An arginine on a strand of the target stands out at this site, a positive charge beside an acidic loop and a helix that presents aspartates, leucines and a glutamine. The target is the sulfur relay protein TusB/DsrH from Simiduia, or possibly one domain of it, and the binder is a 113-residue nanobody. Every structure and every effect on binding described here is predicted by computation, not measured.

Target sequence: MNALHLLNRTREHPAFSQCLRTAPGNTLLLLADAVYELQDANSPLWRLAGTRLLALEPDILARGVAPANAVESLSYDDFVLLTTQHRPIVSWY

Starting nanobody: DVQLQASGGGSVQAGGSLRLSCVASQNINSFDFIGWYRQVPGSQRERVALILRYGTNYAGSVEGRFTISRDNAKNSIYLQMNNLKPEDSAVYYCRALGWRTYWGQGTQVTVSS

Predicted structure:
């Protein structure tokens, strides 16, 4: 079962770089302010090997984020279901 | 890419039964969840029943009447719909969450009084 990494920080926070070192090969869901990273086509999040990159749709909409590349966004219902299907769940804040 | 093929819709009198099938182009166990959504024209798609790695999920309106099941050898899931009501009439869609969200084509279910 693949780990689920929850990231709510942008690149200037230490949690961001630590998340990027451990998330490859797993699922990474962007929450809260981390969704701002999607606006930058050069964000390192786009290039994580073997990583399923997801974002929470309510957080994207609330911030008016326009992703620079295609990204799968999840409803809140999808997010709740996803959290029941992954172990471990690791939060990066 | 992942393909989902839904079938088994039709017309039935209230109180009747139907069984929907969905065949996936890859192993069912590779998805976070797979199952059925339905849509009445003018409304958003709503969750009906899902198979998750750990358990199943049913909408309250169908619990006790509908049963979702799987056949891993055939990469298939099924929705047995019993005691159908006119309000169950909708287009039913197979959906899976894997690398992305995948949707099958709809299959119409029509329940007459």
């Amino acid at each position: 079962m693949n780990a689920l990494h929850l990231l709510n920080r942008t690149r200037e926070h230490p949690a961001f770089s630590q998340c990027l070192r451990t998330a490859p090969g797993n699922t990474l869901l962007l929450l809260a302010d981390a969704v701002y990273e999607l606006q930058d086509a050069n964000s390192p999040l786009w290039r994580l090997a073997g990583t399923r990159l997801l974002a929470l749709e309510p957080d994207i909409l609330a911030r008016g984020v326009a992703p620079a590349n295609a990204v799968e966004s999840l409803s809140y219902d999808d997010f709740v279901l996803l959290t029941t299907q992954h172990r471990p769940i690791v939060s990066w804040y | 890419d992942v393909q989902l093929q839904a079938s088994g819709g039709g017309s039935v009198q209230a109180g009747g039964s139907l069984r929907l099938s969905c065949v996936a182009s890859q192993n069912i166990n590779s998805f976070d969840f797979i199952g059925w959504y339905r849509q009445v024209p003018g409304s958003q798609r709503e969750r009906v029943a899902l198979i998750l790695r750990y358990g199943t999920n049913y909408a309250g309106s169908v619990e006790g009447r509908f049963t979702i099941s799987r056949d891993n050898a055939k990469n298939s899931i099924y929705l047995q719909m019993n005691n159908l009501k006119p309000e169950d009439s909708a287009v039913y869609y197979c959906r899976a969450l894997g690398w992305r969200t995948y949707w099958g084509q709809g299959t119409q279910v029509t329940v007459s009084s």

Numbering runs sequentially along each chain, without an antibody scheme. Target residues are always labelled as such, and all others belong to the nanobody. Each design is made from, and compared with, the parent sequence, meaning the best one so far.

Design 1 combines p.Arg53Asp in CDR2 with p.Trp99His and p.Thr101Lys in CDR3. In the parent sequence, Arg53 makes a backbone hydrogen bond to target Gln85, Trp99 lies against target Thr51 and Arg52, and Thr101 bonds to target Glu72 through both backbone and side chain. Computed binding goes down sharply. Asp53 keeps the backbone bond, but His99 only grazes target Arg52. Lys101 rests on target Glu72 and Leu74 and bonds to the backbone of target Ser73, giving up both of threonine's bonds. That loss and the smaller ring at position 99 are plausible causes.

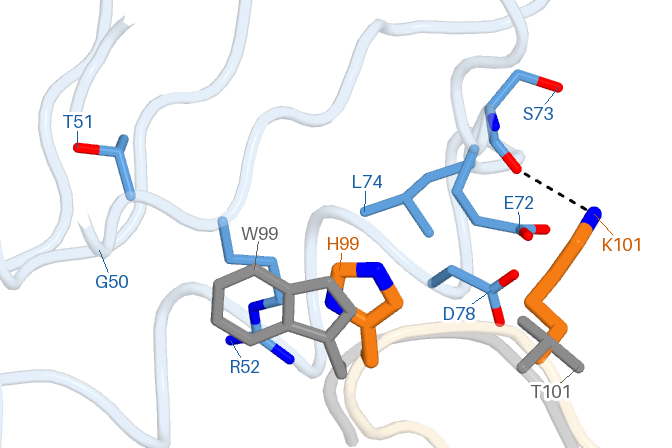
Mutations p.Thr101Lys and p.Trp99His, with old side chains in gray, new ones in orange, and target residues including Arg52, Glu72 and Leu74 in blue. In every panel, a dashed line is a polar contact in that particular model; some don't hold up in repeat predictions, and the text doesn't count them.

Design 2 carries p.Tyr54His, p.Gly98Glu and p.Thr101Arg. Tyr54 in CDR2 touches target Met1, Gly98 in CDR3 bonds through its backbone to target Arg52, and Thr101 holds target Glu72. The design ranks far lower. No reliable binding arrangement emerges, so contacts cannot explain the drop.

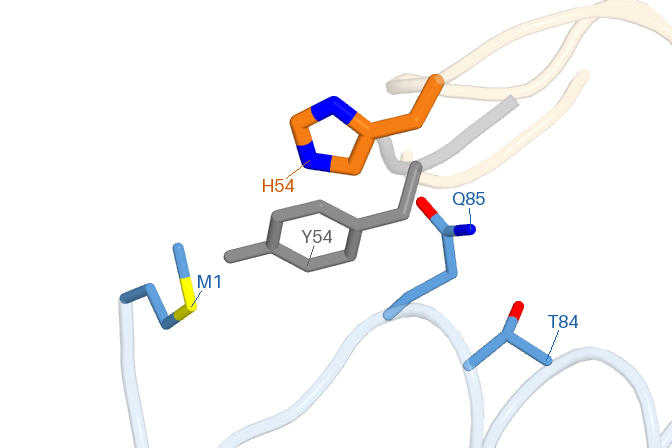
Mutation p.Tyr54His beside target Met1, Thr84 and Gln85.

In design 3, p.Asp32Gln and p.Leu52Ser accompany p.Gly98Glu. Asp32 in CDR1 forms a salt bridge with target Arg52, which is also the partner of Gly98; it touches target Leu82 and His86 and hydrogen-bonds to the latter. Leu52 in CDR2 leans on target Gln85. This variant is expected to be a much weaker binder. Its placement is uncertain, although neutral glutamine cannot replace a salt bridge, which may contribute.

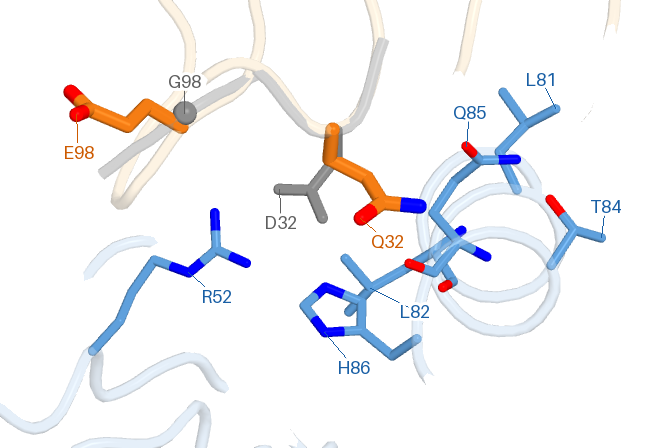
Mutations p.Asp32Gln and p.Gly98Glu, laid onto the parent's pose near target Arg52, Leu82 and His86.

Design 4 pairs p.Tyr54Ile with p.Gly98Glu, altering the ring on target Met1 and the glycine bonded to target Arg52. It underperforms badly in silico. Ile54 merely brushes target Gln85, while Glu98 retains the backbone bond. A glutamate near an arginine looks attractive on paper, yet no salt bridge appears, so the added charge may go uncompensated.

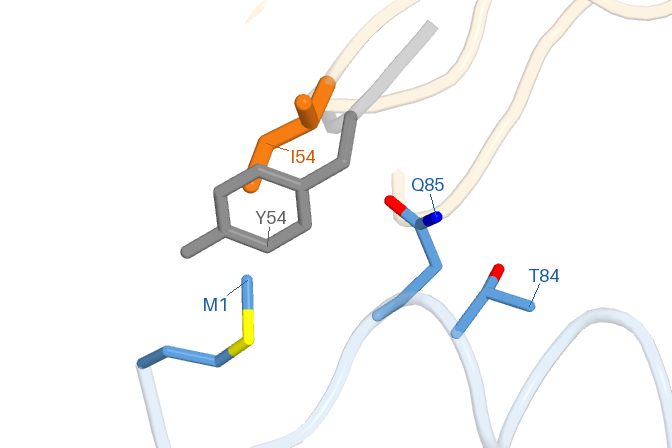
Mutation p.Tyr54Ile with target Met1, Thr84 and Gln85.

Design 5 sets p.Leu50His alongside p.Gly98Glu. Leu50 in CDR2 sits against target Leu81, and Gly98 has its bond to target Arg52. The pair is predicted to be strongly deleterious. Both contacts survive, and others appear: Phe33 and Tyr37 reach target Asp78, and Asn57 meets target Leu81. The contacts do not account for this result, a reminder that touching more of the target need not help.

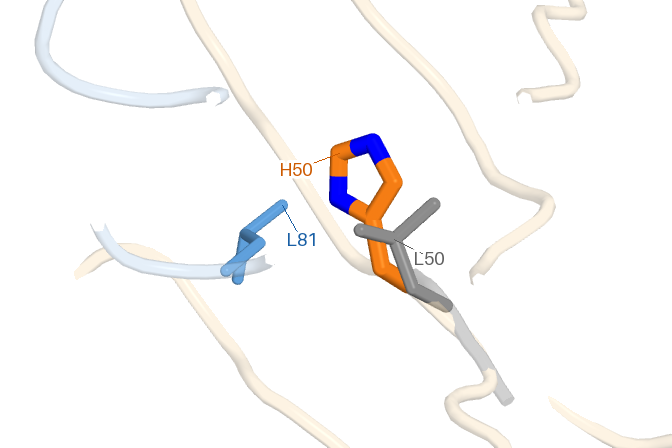
Mutation p.Leu50His next to target Leu81.

Design 6 introduces two small side chains, p.Asp32Ser and p.Gly98Ala, where the parent sequence holds target Arg52 by a salt bridge and a backbone bond. Computed binding falls steeply, and the complex cannot be modelled with confidence. Losing the charge could be responsible, or even a methyl group may be too much at position 98.

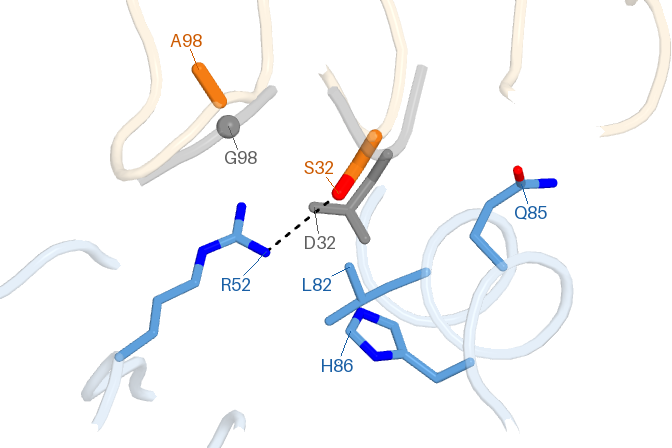
Mutations p.Asp32Ser and p.Gly98Ala near target Arg52, Leu82 and His86.

Design 7 stays within CDR2, with p.Leu50Tyr, p.Leu52Ile and p.Tyr54Phe. The original residues touch target Leu81, Gln85 and Met1, respectively. The combination ranks lower. Tyr50 and Ile52 keep the same partners, whereas Phe54 has no lasting contact. Perhaps the bulkier or differently branched neighbors change how the loop presents that ring.

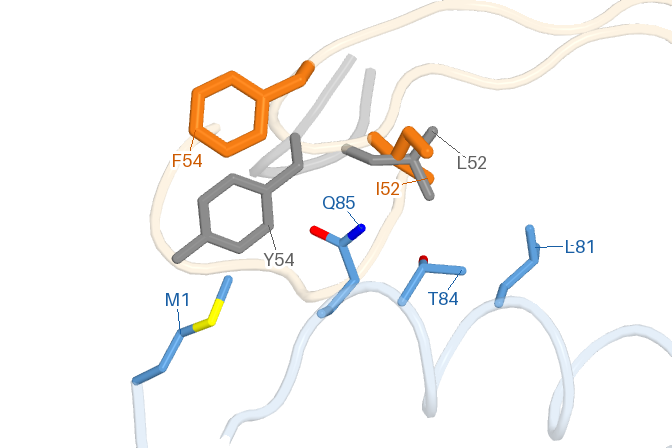
Mutations p.Leu52Ile and p.Tyr54Phe with target Met1, Leu81 and Gln85.

Design 8 applies p.Tyr54Val and p.Gly98Asn to the residues meeting target Met1 and Arg52. A far weaker binder is expected. Val54 makes only a glancing contact with target Gln85. Asn98 preserves the backbone bond, but Asp32 loses its hydrogen bond to target His86. Glycine fits tight spaces and unusual backbone angles, so replacing it may disturb the neighboring loop.

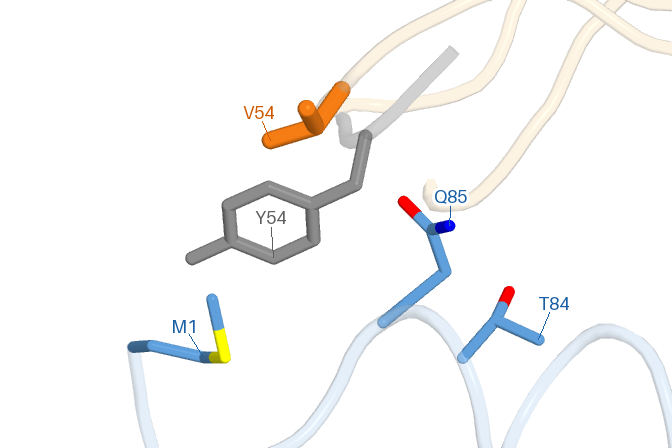
Mutation p.Tyr54Val alongside target Met1, Thr84 and Gln85.

Design 9 brings together p.Leu52Met, p.Tyr54Phe and p.Thr101Asn, at positions that contact target Gln85, Met1 and Glu72, respectively. It outperforms the parent sequence in silico, and all three mutations are carried forward. Met52 stays on target Gln85, and Phe54 lies against target Met1 and Gln85, with a backbone bond to the latter. Asn101 keeps both bonds to target Glu72 and adds one to the backbone of target Ser73. Elsewhere, Trp99 gains target Gly50, while Leu50 draws away from target Leu81.

The asparagine amide may extend the hydrogen-bond network, and flexible methionine may let CDR2 settle against the helix. Neither is tested alone. Note that Phe54 also occurs in design 7, where it finds no stable partner, so its behavior seems to depend on the accompanying mutations.

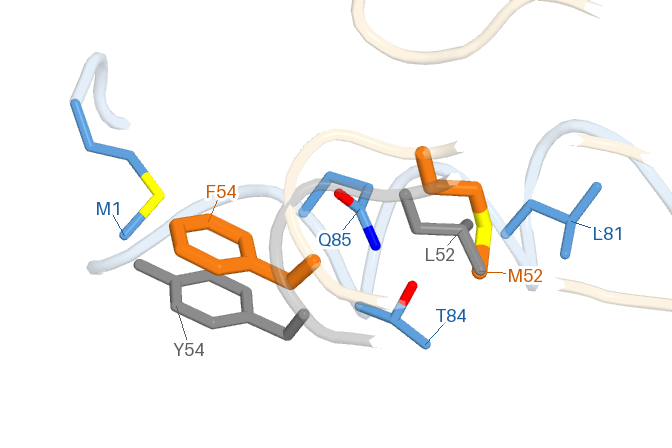
Mutations p.Tyr54Phe and p.Leu52Met with target Met1, Leu81 and Gln85.

Design 10 makes p.Leu50Ile, p.Arg95Leu and p.Asn101Leu. Leu50 now only skims target Leu81, Arg95 in CDR3 forms a salt bridge with target Asp78, and Asn101 bonds to target Glu72 and Ser73. Predicted binding drops heavily. The nanobody docks differently, with Ile50 lacking a stable partner, Leu95 grazing target Val80, and Leu101 grazing target Val80, Thr83 and Thr84. Leucine side chains offer carboxylates neither charge nor hydrogen bonds, which probably undermines the earlier orientation.

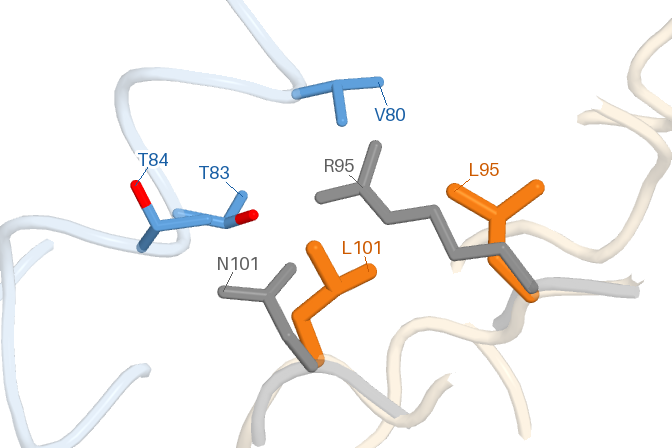
Mutations p.Asn101Leu and p.Arg95Leu, with the parent laid onto this design's pose near target Val80, Thr83 and Thr84.

Design 11 contains p.Asp32Glu and p.Leu50His. Asp32 engages target Arg52, Leu82 and His86, while Leu50 is at the edge of target Leu81. The design ranks much lower and yields no trustworthy model of the complex. Keeping the negative charge at position 32 is not enough here, but the longer acid and the histidine cannot be judged separately.

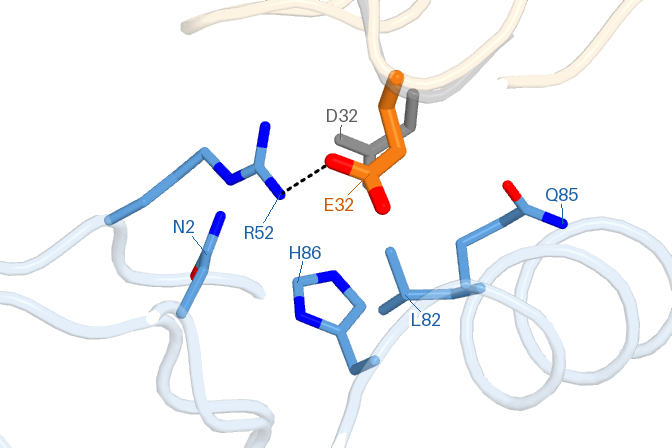
Mutation p.Asp32Glu among target Arg52, Leu82 and His86.

Design 12 alters CDR3 through p.Leu97Val, p.Gly98Arg and p.Arg100Lys. Leu97 rests on target Leu74, Gly98 bonds to target Arg52, and Arg100 lies along target Glu72. The set is predicted to be highly deleterious. The nanobody shifts, Val97 has no consistent contact, and Arg98 and Lys100 hardly reach the target. Leu50 and Trp99 pick up contacts with target leucines, but Asp32 loses target Leu82 and His86. A large cation beside target Arg52 may push the loop out of register.

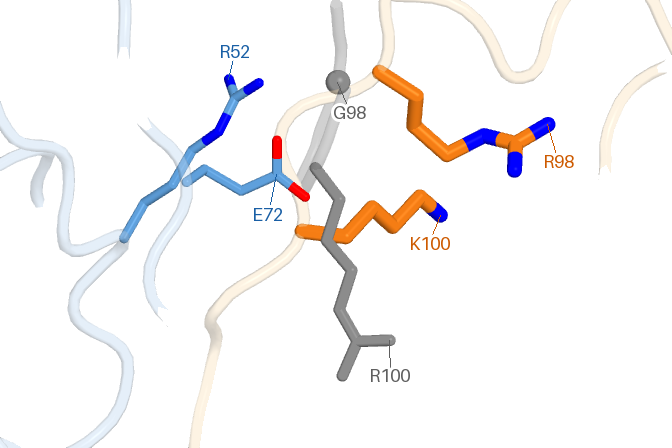
Mutations p.Arg100Lys and p.Gly98Arg beside target Arg52 and Glu72.

Design 13 has p.Arg53Leu and p.Phe54Glu. Both original residues make backbone bonds to target Gln85, and Phe54 also covers that residue and target Met1. Computed binding goes down. Leu53 and Glu54 keep only faint contact with target Gln85. Backbone bonds can vanish when side chains change, presumably because side chains help position the loop.

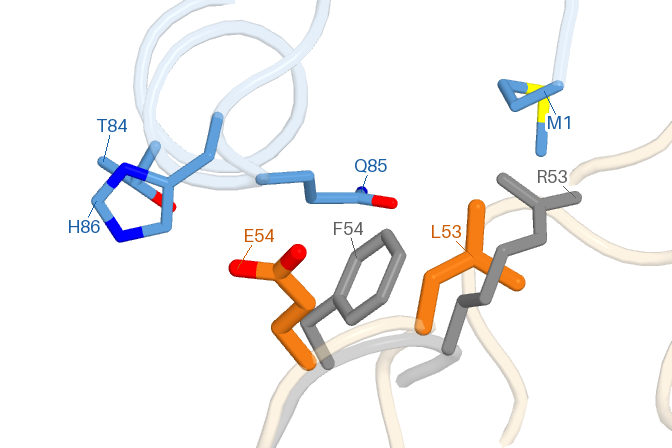
Mutations p.Phe54Glu and p.Arg53Leu near target Met1, Gln85 and His86.

Design 14 exchanges aromatic residues through p.Phe33Trp and p.Phe54Tyr. Phe33 in CDR1 touches target Leu81, and Phe54 contacts target Met1 and Gln85. The pair is predicted to be beneficial, and this design becomes the parent sequence. Trp33 spans target Asp78, Leu81 and Leu82, while Asp32 gives up its contact with the last of these. Tyr54, the starting residue restored, makes the same contacts as Phe54. Broader coverage of the helix by the indole is the likelier explanation, though the mutations are not separated.

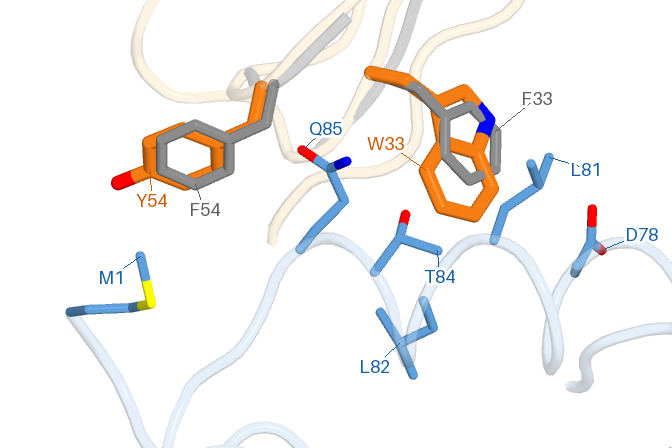
Mutations p.Phe54Tyr and p.Phe33Trp with target Met1, Asp78, Leu81, Leu82 and Gln85.

Design 15 consists of p.Arg95His, p.Gly98Tyr and p.Asn101Arg. The old residues bond to target Asp78, target Arg52, and target Glu72 and Ser73, in that order. It underperforms by a wide margin in silico. Arg101 gains a salt bridge with target Glu72 and Tyr98 keeps the backbone bond, but His95 disengages and Leu97 leaves target Leu74. Framework Arg47 switches its salt bridge from target Asp77 to target Asp78. The new ion pairs apparently cannot offset the disruption around them.

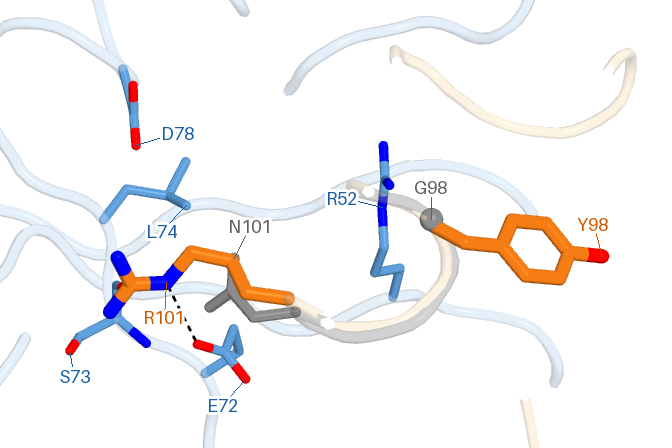
Mutations p.Asn101Arg and p.Gly98Tyr near target Arg52, Glu72, Ser73 and Leu74.

Design 16 joins p.Asp32Glu to p.Gly98Leu. Asp32 bonds to target Arg52 and His86, and Gly98 to the same arginine. The result ranks far below the parent sequence. The new residues preserve these bonds, yet Leu97 loses target Leu74, Trp99 loses target Gly50, and Asn101 loses its bond to target Ser73. Losses spread along CDR3 suggest that a side chain at position 98 unseats the loop, although Glu32 may share the blame.

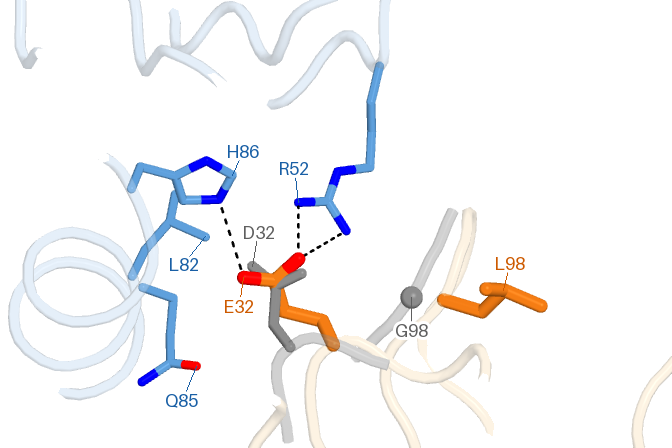
Mutations p.Asp32Glu and p.Gly98Leu beside target Arg52, Leu82 and His86.

Design 17 introduces p.Asp32Asn, p.Tyr54Asn and p.Leu97Phe. Asp32 holds target Arg52 and His86, Tyr54 covers target Met1 and Gln85, and Leu97 meets target Leu74. It is expected to bind much more weakly. Asn32 manages only a hydrogen bond to target Arg52, and Asn54 trades ring packing for bonds to target Thr84 and Gln85. Phe97 touches target Arg52 and Leu74, while Asn101 loses its side-chain bonds. The new contacts seem a poor exchange for the salt bridge and the aromatic packing in CDR2.

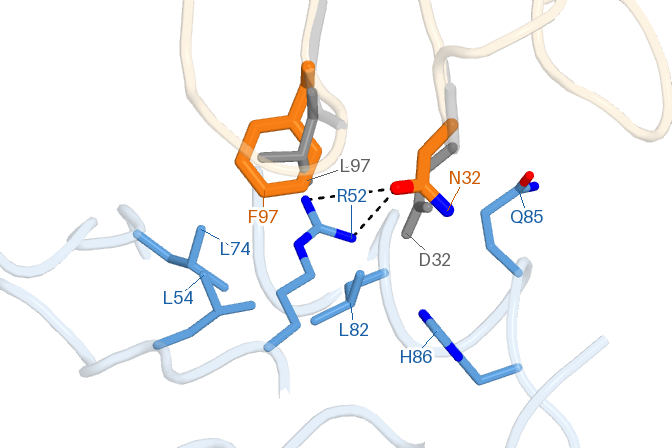
Mutations p.Asp32Asn and p.Leu97Phe with target Arg52, Leu74 and His86.

Design 18 replaces three arginines through p.Arg53Asn, p.Arg95Asn and p.Arg100Tyr. Their partners are target Gln85, Asp78 and Glu72, respectively. Computed binding declines greatly, and no dependable pose is found. Removing positive charge opposite acidic residues is a reasonable suspect, but there are no contacts to confirm it.

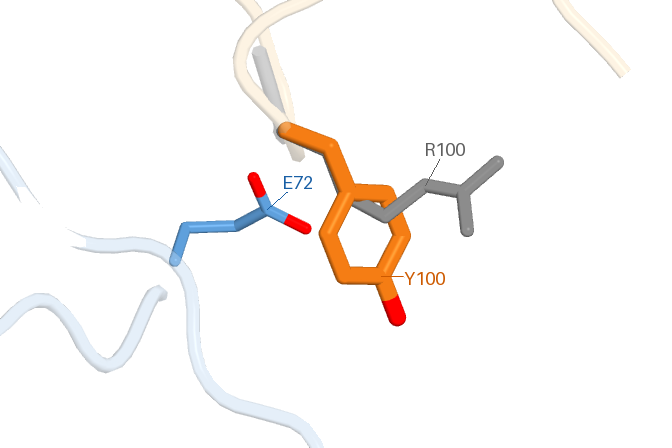
Mutation p.Arg100Tyr, laid onto the parent's pose beside target Glu72.

The best sequence overall is design 14, which ranks far above the starting nanobody and has a confidently predicted interface. Its net mutations are p.Phe33Trp, p.Leu52Met and p.Thr101Asn.

Final nanobody: DVQLQASGGGSVQAGGSLRLSCVASQNINSFDWIGWYRQVPGSQRERVALIMRYGTNYAGSVEGRFTISRDNAKNSIYLQMNNLKPEDSAVYYCRALGWRNYWGQGTQVTVSS

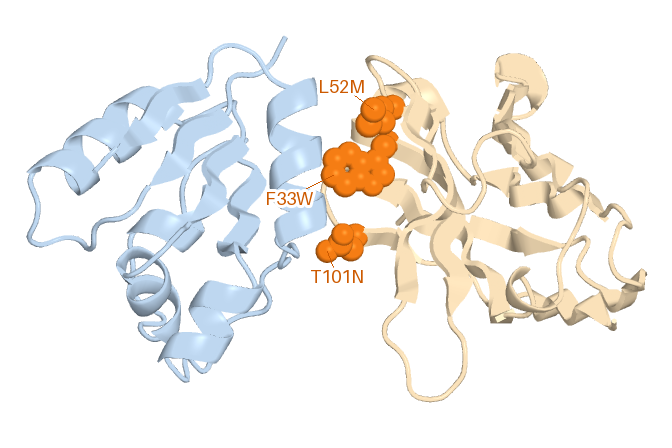
The whole final complex, with the target in pale blue, the nanobody in pale orange, and side chains that differ from the start as orange spheres.

Around target Arg52, the predictions favor aspartate at binder position 32 for the salt bridge, glycine at 98 for a backbone bond without added bulk, and tryptophan at 99 for packing. Along the target helix, they favor a broad aromatic at 33 over target Leu81 and Leu82, with methionine at 52, the backbone of Arg53 and an aromatic ring at 54 gathered around target Gln85. Arg47 and Arg95 complement target Asp77 and Asp78. At the target loop, the favored arrangement puts Leu97 on target Leu74, Arg100 on target Glu72, and a compact hydrogen-bonding residue, asparagine, at 101.

The predictions argue against adding a side chain at 98, replacing Asp32 or Arg95, or placing leucine or a long cation at 101. Every design with such a change ranks far lower, although each also carries other mutations, so these cautions rest on recurring patterns and not on isolated effects.